The target was a bacterial acyl carrier protein, with this sequence: MNDNEVIALIKEALDEVAPGKSAEVTLANMDMKIRDLAIDSVVTMEMVGVIEERLNTTFPDEDLAQVSKLSDLAKLIRSAS

The starting binder was an antibody Fv, made of heavy and light variable domains: VH: QVQLVQSGAEVKKPGSSVKVSCKASGGTLRLGVLSWVRQAPGQGLEWMGWIKQVAGKTNYAQKFQGRVIITADESSNTAYMELNSLKSEDTAVYYCAKHKLIRDGGRTGGAVNVFDIWGQGTMVTVSS VL: DIVLTQTPLSLPVSLGDQASISCRSSQSLVDSKGNTLLHWYLQKPGQSPKLLIYKVSNRFSGVPDRFSGSGSGTDFTLKISRVEAEDLGVYFCSQIDSSNRGTFGAGTKLELK

This is the structural model for those sequences.
Amino acid sequence: MNDNEVIALIKEALDEVAPGKSAEVTLANMDMKIRDLAIDSVVTMEMVGVIEERLNTTFPDEDLAQVSKLSDLAKLIRSAS
Amino acid sequence: QVQLVQSGAEVKKPGSSVKVSCKASGGTLRLGVLSWVRQAPGQGLEWMGWIKQVAGKTNYAQKFQGRVIITADESSNTAYMELNSLKSEDTAVYYCAKHKLIRDGGRTGGAVNVFDIWGQGTMVTVSS
Amino acid sequence: DIVLTQTPLSLPVSLGDQASISCRSSQSLVDSKGNTLLHWYLQKPGQSPKLLIYKVSNRFSGVPDRFSGSGSGTDFTLKISRVEAEDLGVYFCSQIDSSNRGTFGAGTKLELK
Repeated sequence: MNDNEVIALIKEALDEVAPGKSAEVTLANMDMKIRDLAIDSVVTMEMVGVIEERLNTTFPDEDLAQVSKLSDLAKLIRSAS
Repeated sequence: QVQLVQSGAEVKKPGSSVKVSCKASGGTLRLGVLSWVRQAPGQGLEWMGWIKQVAGKTNYAQKFQGRVIITADESSNTAYMELNSLKSEDTAVYYCAKHKLIRDGGRTGGAVNVFDIWGQGTMVTVSS
Repeated sequence: DIVLTQTPLSLPVSLGDQASISCRSSQSLVDSKGNTLLHWYLQKPGQSPKLLIYKVSNRFSGVPDRFSGSGSGTDFTLKISRVEAEDLGVYFCSQIDSSNRGTFGAGTKLELK
């Protein structure tokens, strides 16, 4: 997946679980911490769940534990796609 | 909703090859996993392999390793299964099947993959 | 490799009967997250297979409640409480593992006596 496709997937997932938050997800913002989207941990895991559904792949818990920034999530998406 | 439409029936001679197509509409094959599954007349289902199109990755059942090639074409939203060195025992209906990750108990529930959307099947007859 | 063994291979019934189909796995189908990866499909005559039950006991959307699944570890059962004509066909147990590799049982043909 190229950068635009990864961003589109993250934005689609975020729009589904937290409408109105996806505007902050851009190529320029990929070093942003996911918690700075002002979504709680439950909504964050729901966003991950939508991504997993699109990829037909579950992320290992140890890999998810290392995700703090949008760029970390993007790396995980690329490795699983 | 995604639909999978496969190419028409084929009659082949032993030693030849067949390439079956599977075109998606109402959604993309680019993300996720697509499998090929066959069924000989009067027999059960046999998983052949899968493709992850974006990664360019394939995974084949041991029985078909070296004879099967699964590919995809993004521009046409079509996957292909090629089976080489055909024998009479390769006479079967060949299905493409799209995986679905399904959960019980909401979006964070336990997730498993199933075969959700199937093509209509393609009969391949191998006869001398 | 996982082997799924179904019994019986043929199950003749009258409409309104209860039917019971067994599937045994050569190894545990429980994954590292505790999910049991056993599913059931129905293939009606002349049709592609369709998902019926996932994760042992969960009915897929649109599946009537006369279908129920049970089991654990390696031994699983599909039950039909009152067989209807639309239920006739071949039932497959199946799994997809963590590498997305699939396995099917040999099938059980539910047919009229």

The site ran from the target's N-terminus (M1, E5) across an acidic helix (E46, E52, E53) to the loop after it (N56, T58). Heavy CDR-H1 and CDR-H2 covered the N-terminal end, CDR-H3 lay along the helix, and heavy V33, H99 and N113 converged on target N56. The light chain touched the edge through K33.

Nothing was measured in the lab: every structure and ranking here came from computer prediction. Numbering is sequential along each chain. Antibody residues are labelled heavy or light, and unlabelled residues belong to the target.

## Round 1: heavy 111

Changing A to L at heavy position 111, in CDR-H3, ranked lower than the starting design. The alanine had only grazed T58, whereas leucine packed against E52 and T58. Its neighbours rearranged, however. Heavy L101 moved from T58 to N56, and heavy V33 and H99 lost their backbone hydrogen bond and packing, respectively, with N56. The added bulk probably disturbed more than it contributed, and the alanine stayed.

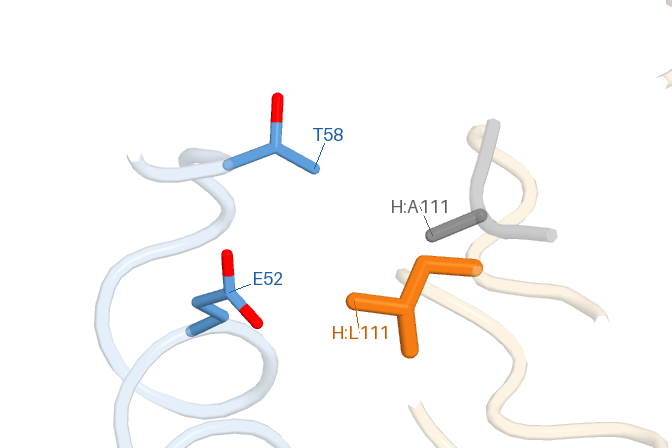
Heavy A to L at position 111 beside E52 and T58, with the old side chain gray, the new one orange and target residues blue. In every panel, a dashed line is a polar contact in that particular model; the description keeps to bonds found in a majority of the models.

## Round 2: heavy 52 and 54

Two CDR-H2 changes, K to I at heavy position 52 and V to Y at heavy position 54, together ranked far lower. The lysine had lain loosely by T57 and A80, and the valine had packed against M1. The variant could not be docked reliably, so neither the lost charge nor the larger ring could be singled out.

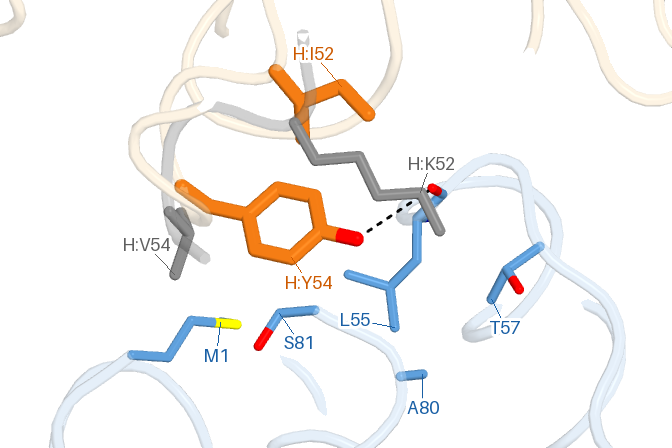
Heavy K to I at position 52 and V to Y at position 54, with M1, L55, T57, A80 and S81.

## Round 3: heavy 32 and 103

With G to Q at heavy position 32 and R to G at heavy position 103, the design ranked far lower. The glycine, in CDR-H1, had skimmed R54, L55 and N56, while the CDR-H3 arginine had formed salt bridges with E52 and E53. No dependable complex emerged. Crowding at the first position and loss of charge pairing at the second were both plausible causes.

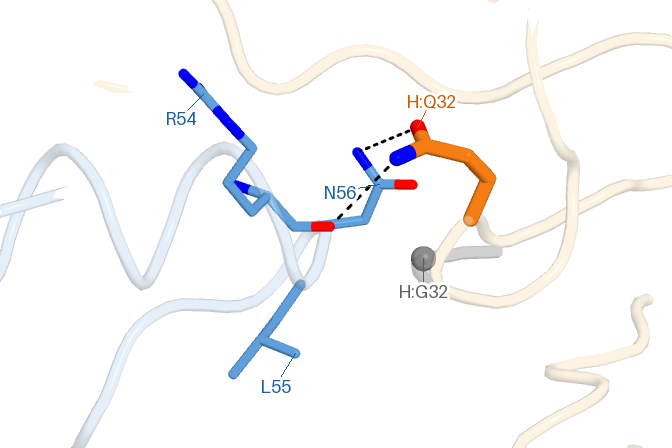
Heavy G to Q at position 32, near R54, L55 and N56.

## Round 4: heavy 55

The change of A to T at heavy position 55, in CDR-H2, ranked higher and became the running best. Alanine had scarcely reached S81, the target's last residue, but threonine packed against it. Heavy K52 also gained a hydrogen bond to the backbone of A80. A slightly larger, polar side chain seemed to suit this exposed end of the chain.

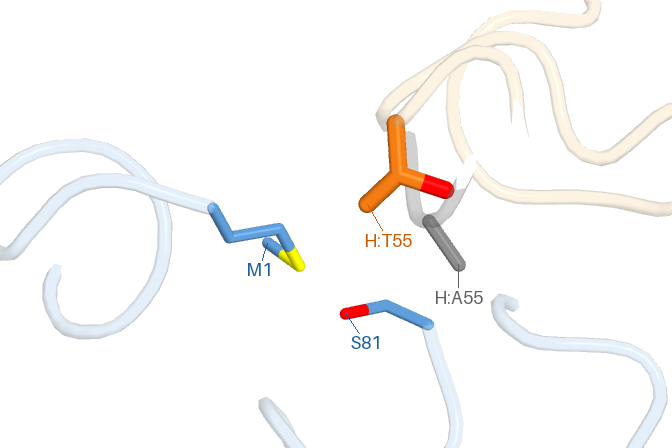
Heavy A to T at position 55, with M1 and S81.

## Round 5: heavy 31 and 101

Combining L to W at heavy position 31 with L to M at heavy position 101 ranked far below the running best. In CDR-H1, leucine had packed on M1, R54 and L55, and tryptophan exchanged L55 for L9. In CDR-H3, methionine kept E53 but traded E52 and T58 for N56. The antibody shifted on the target, losing the hydrogen bonds from heavy V33 to N56 and heavy K52 to A80. That displacement probably mattered, though this round could not assign it to either change.

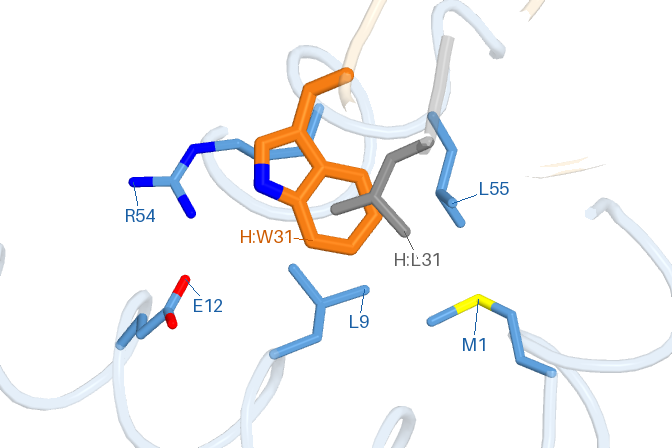
Heavy L to W at position 31, among M1, L9, E12, R54 and L55.

## Round 6: heavy 31

On its own, L to W at heavy position 31 ranked lower. The indole spread over M1, E5, L9, E12 and R54 and hydrogen-bonded to E12, a broader footprint than leucine's. Across the interface, though, heavy R103 lost its salt bridge with E53, and heavy R107 switched from E16 to E52. The local gain may have been offset by this resettling of CDR-H3. The drop was smaller than in round 5, suggesting that the methionine had added to the cost there.

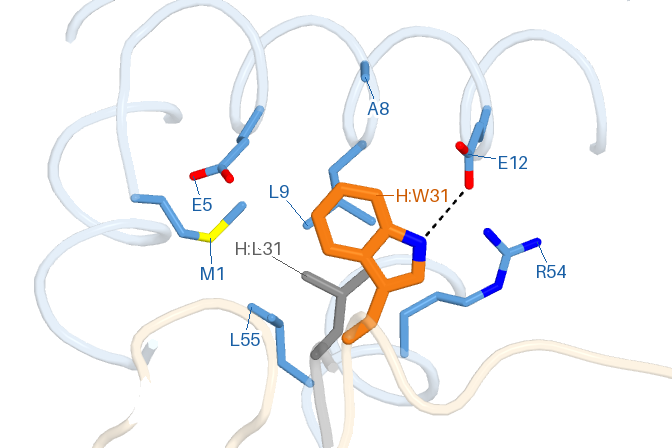
Heavy L to W at position 31, with M1, E5, A8, L9, E12, R54 and L55.

## Round 7: heavy 33 and 99

A variant carrying V to A at heavy position 33 and H to S at heavy position 99 ranked far lower. Valine in CDR-H1 and histidine in CDR-H3 had both packed against N56. Their replacements hydrogen-bonded to it through the backbone, as the valine already had, but neither packed on it. Shrinking both side chains probably left the asparagine too loosely enclosed.

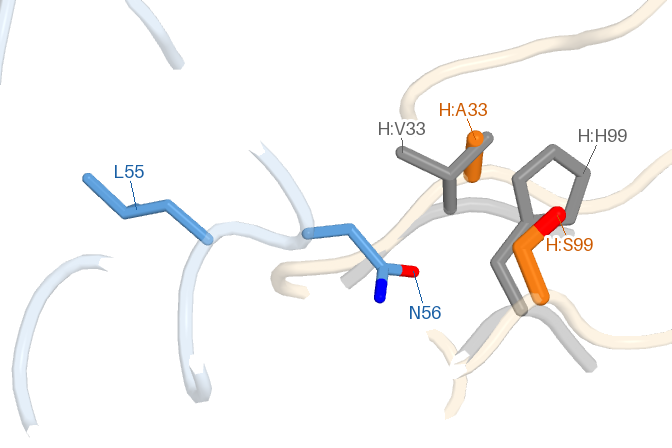
Heavy V to A at position 33 and H to S at position 99, beside L55 and N56.

## Round 8: heavy 30

The ranking fell far with R to F at heavy position 30, in CDR-H1. Arginine had formed a salt bridge with E5, and with phenylalanine the prediction found no convincing placement. An aromatic ring cannot pair with a carboxylate that way. The arginine may also have offset heavy E74, a framework acid that lay close to E5 in the starting design.

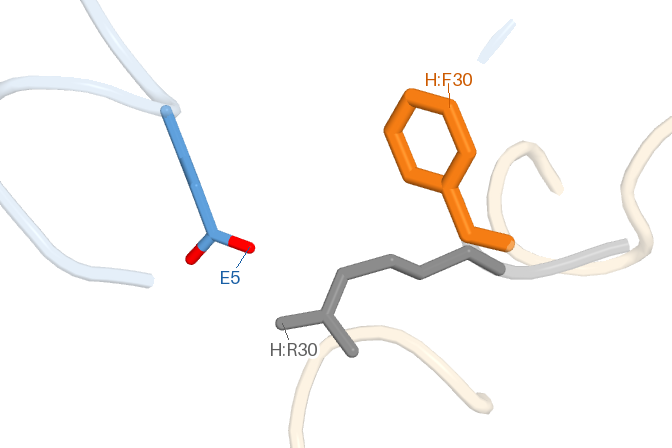
Heavy R to F at position 30 near E5, with the variant laid onto the earlier design's pose.

## Round 9: heavy 101 and 107

Within CDR-H3, L to Q at heavy position 101 plus R to Y at heavy position 107 ranked far lower. Leucine had rested on E52, E53 and T58, and arginine had lain over E46 and V50 while pairing with E16. The new complex was too uncertain to read. A nonpolar contact and a positive charge had gone together, and either loss could have mattered.

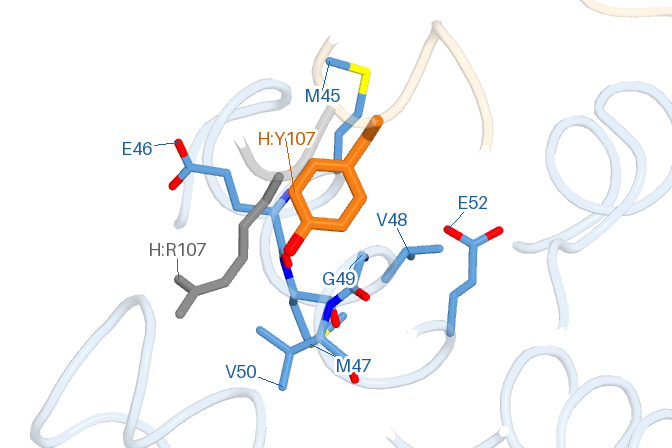
Heavy R to Y at position 107 near M45, E46, G49, V50 and E52, with the variant laid onto the earlier design's pose.

## Round 10: heavy 107 and 111

Pairing R to Y at heavy position 107 with A to V at heavy position 111 also ranked far lower. Again no trustworthy pose replaced the arginine's contacts or the alanine's faint touch on T58. Tyrosine was common to this round and round 9, hinting that the acidic surface favored arginine. It was never tried alone, however, and enlarging heavy A111 had already been costly.

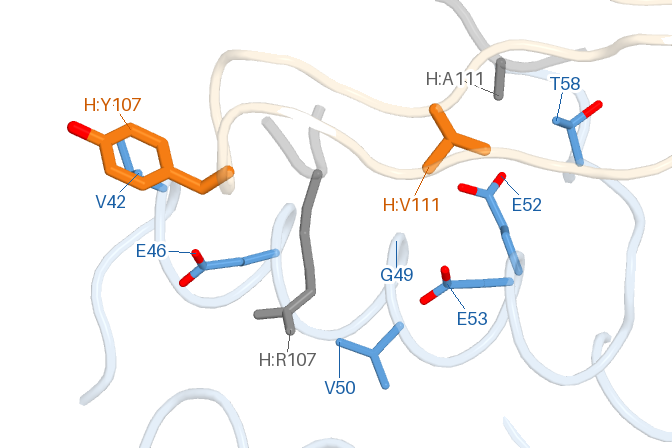
Heavy R to Y at position 107 and A to V at position 111, with E46, G49, V50, E52, E53 and T58.

## Round 11: heavy 31 and 99

Together, L to W at heavy position 31 and H to L at heavy position 99 ranked higher, and both were carried forward. Tryptophan covered M1, E5, A8, L9, E12 and R54 and hydrogen-bonded to E12. Leucine gave up histidine's packing on N56 but made a backbone hydrogen bond to it. Heavy N113 gained a hydrogen bond to the N56 side chain, and heavy R103 kept E53 while reaching the backbone of G49.

Only the leucine distinguished this design from round 6, so it made the difference when tryptophan was present. It may have let CDR-H3 settle in a way that accommodated the indole. Its effect without tryptophan was never tested.

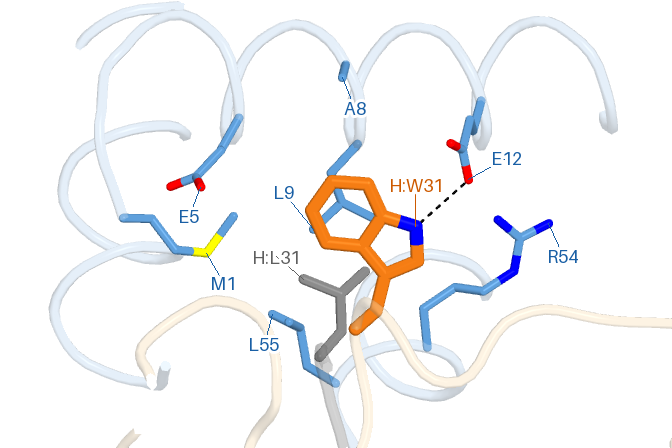
Heavy L to W at position 31, surrounded by M1, E5, A8, L9, E12, R54 and L55.

## Round 12: heavy 32

Changing G to A at heavy position 32 ranked below the new running best. Glycine had made a backbone-to-backbone hydrogen bond with R54, but alanine only brushed R54 and N56. Heavy L99 and light N100 gained contacts with N56 without making up the difference. Even a methyl group appeared to hinder the close approach of the two backbones.

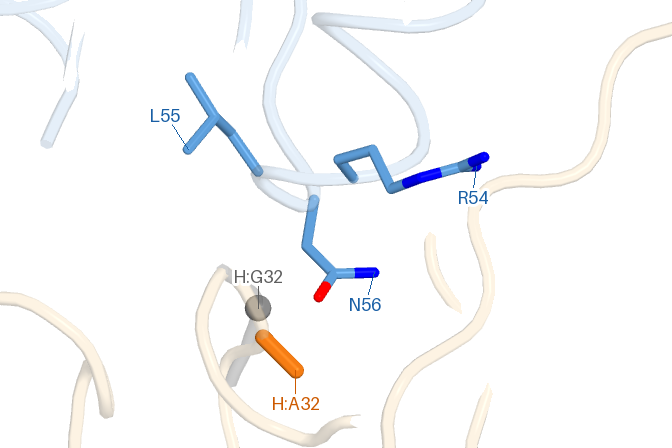
Heavy G to A at position 32, next to R54, L55 and N56.

## Round 13: light 33

With K to N at light position 33, in CDR-L1, the ranking was about the same, and the lysine was kept. It had paired with D61 in the starting design, but by now only grazed T58 and F59. Asparagine made no lasting contact, so there had apparently been little to lose.

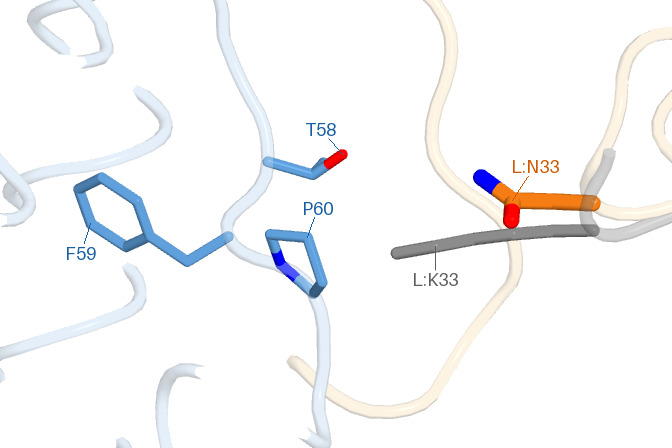
Light K to N at position 33, near T58, F59 and P60.

## Round 14: heavy 54

The design with V to F at heavy position 54 ranked far lower. Valine had packed on M1 and E5. Phenylalanine kept M1 but left E5 for L55 and S81, and these contacts alone did not explain so large a drop. Together with the tyrosine in round 2, the result suggested that an aromatic ring fitted poorly here.

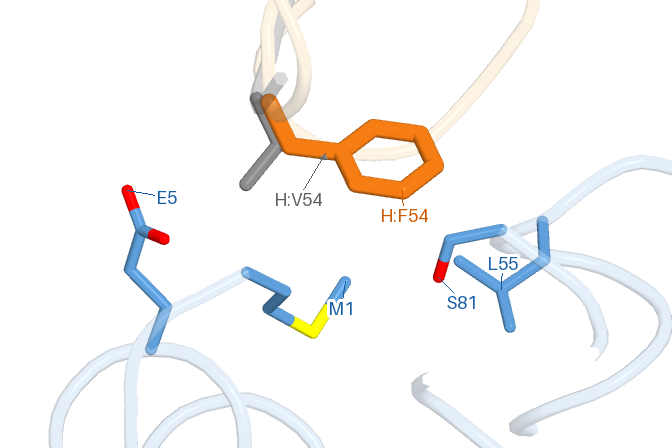
Heavy V to F at position 54, with M1, E5, L55 and S81.

## Round 15: light 100

N to T at light position 100, in CDR-L3, ranked about level with the running best and was not adopted. Both small polar side chains made only marginal contact with N56, consistent with a position that carried little of the interface.

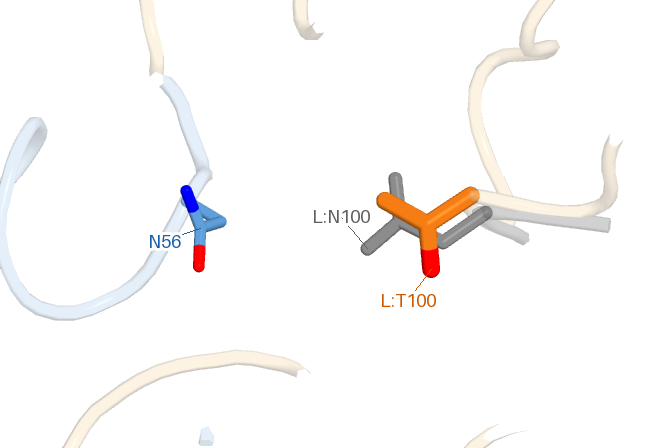
Light N to T at position 100, beside N56.

## Round 16: heavy 113

After N to T at heavy position 113, in CDR-H3, the design ranked far lower. Asparagine had packed on N56 and hydrogen-bonded to its backbone and side chain, while threonine hardly reached it. Heavy R103 also lost its bonds to G49 and E53. An amide offers both donor and acceptor at a reach that threonine lacks, which probably explained why the same swap mattered here and not at light position 100.

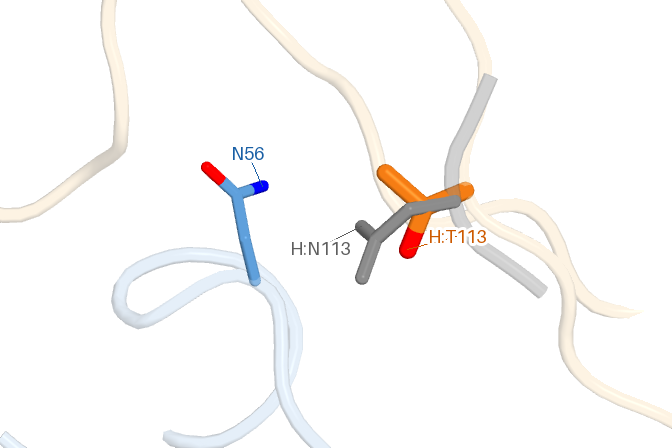
Heavy N to T at position 113, facing N56.

## Round 17: heavy 30 and 32

In CDR-H1, R to K at heavy position 30 combined with G to M at heavy position 32 ranked far lower. The arginine had by then been only loosely against E5 and A8, and lysine was similarly loose by E12. Methionine lost glycine's backbone bond to R54 and found no steady contact. Heavy W31 slipped off E5 and A8, and heavy V33 lost its hydrogen bond to N56. Given round 12, methionine was the likelier cause, though lysine was not tested separately.

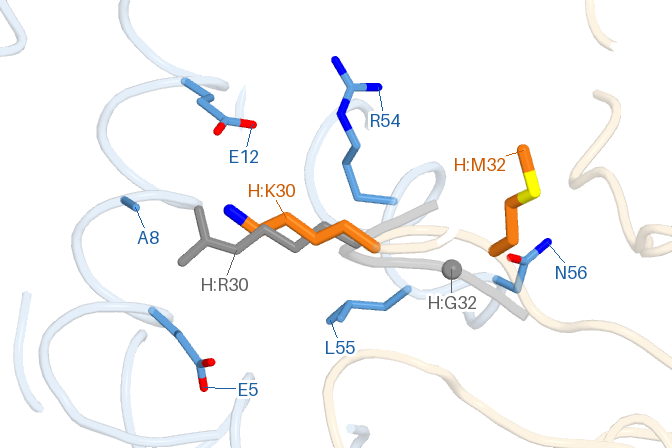
Heavy R to K at position 30 and G to M at position 32, with E5, A8, E12, R54, L55 and N56.

## The resulting design

The best design overall came from round 11 and ranked far higher than the start, with a confidently predicted interface. It carried three heavy-chain changes: L to W at position 31, A to T at position 55 and H to L at position 99.

Its sequence was: VH: QVQLVQSGAEVKKPGSSVKVSCKASGGTLRWGVLSWVRQAPGQGLEWMGWIKQVTGKTNYAQKFQGRVIITADESSNTAYMELNSLKSEDTAVYYCAKLKLIRDGGRTGGAVNVFDIWGQGTMVTVSS VL: DIVLTQTPLSLPVSLGDQASISCRSSQSLVDSKGNTLLHWYLQKPGQSPKLLIYKVSNRFSGVPDRFSGSGSGTDFTLKISRVEAEDLGVYFCSQIDSSNRGTFGAGTKLELK

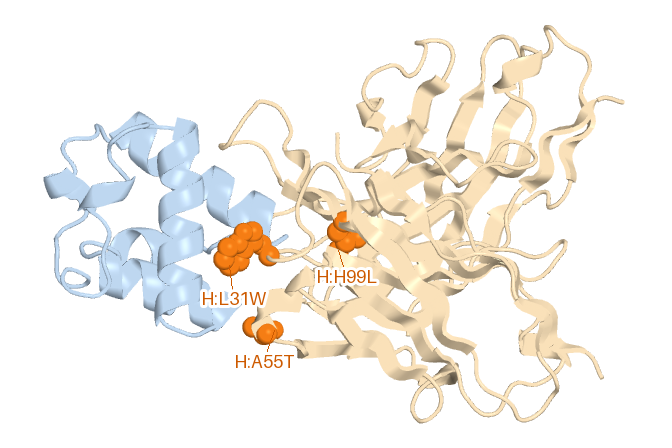
The whole final complex, with the target pale blue, the antibody pale orange and the side chains that differ from the start as orange spheres.

## What this target wants

The predictions favored a heavy-chain interface centred on N56, with an amide at heavy 113 to hydrogen-bond to it and valine at heavy 33 alongside. Glycine at heavy 32 allowed backbone pairing with R54. The target's first helix rewarded tryptophan at heavy 31, but only when leucine accompanied it at heavy 99. The chain ends suited modest side chains: valine at heavy 54 against M1 and threonine at heavy 55 against S81.

Along the acidic helix, the favored designs kept arginines at heavy 103 and 107 and leucine at heavy 101, although these were only ever changed alongside other positions. The predictions disfavored any side chain tried at heavy 32, extra bulk at heavy 111, aromatic rings at heavy 30 or 54, and shrinking heavy 33 and 99 together. Light 33 and 100 tolerated the polar swaps tried, with no gain.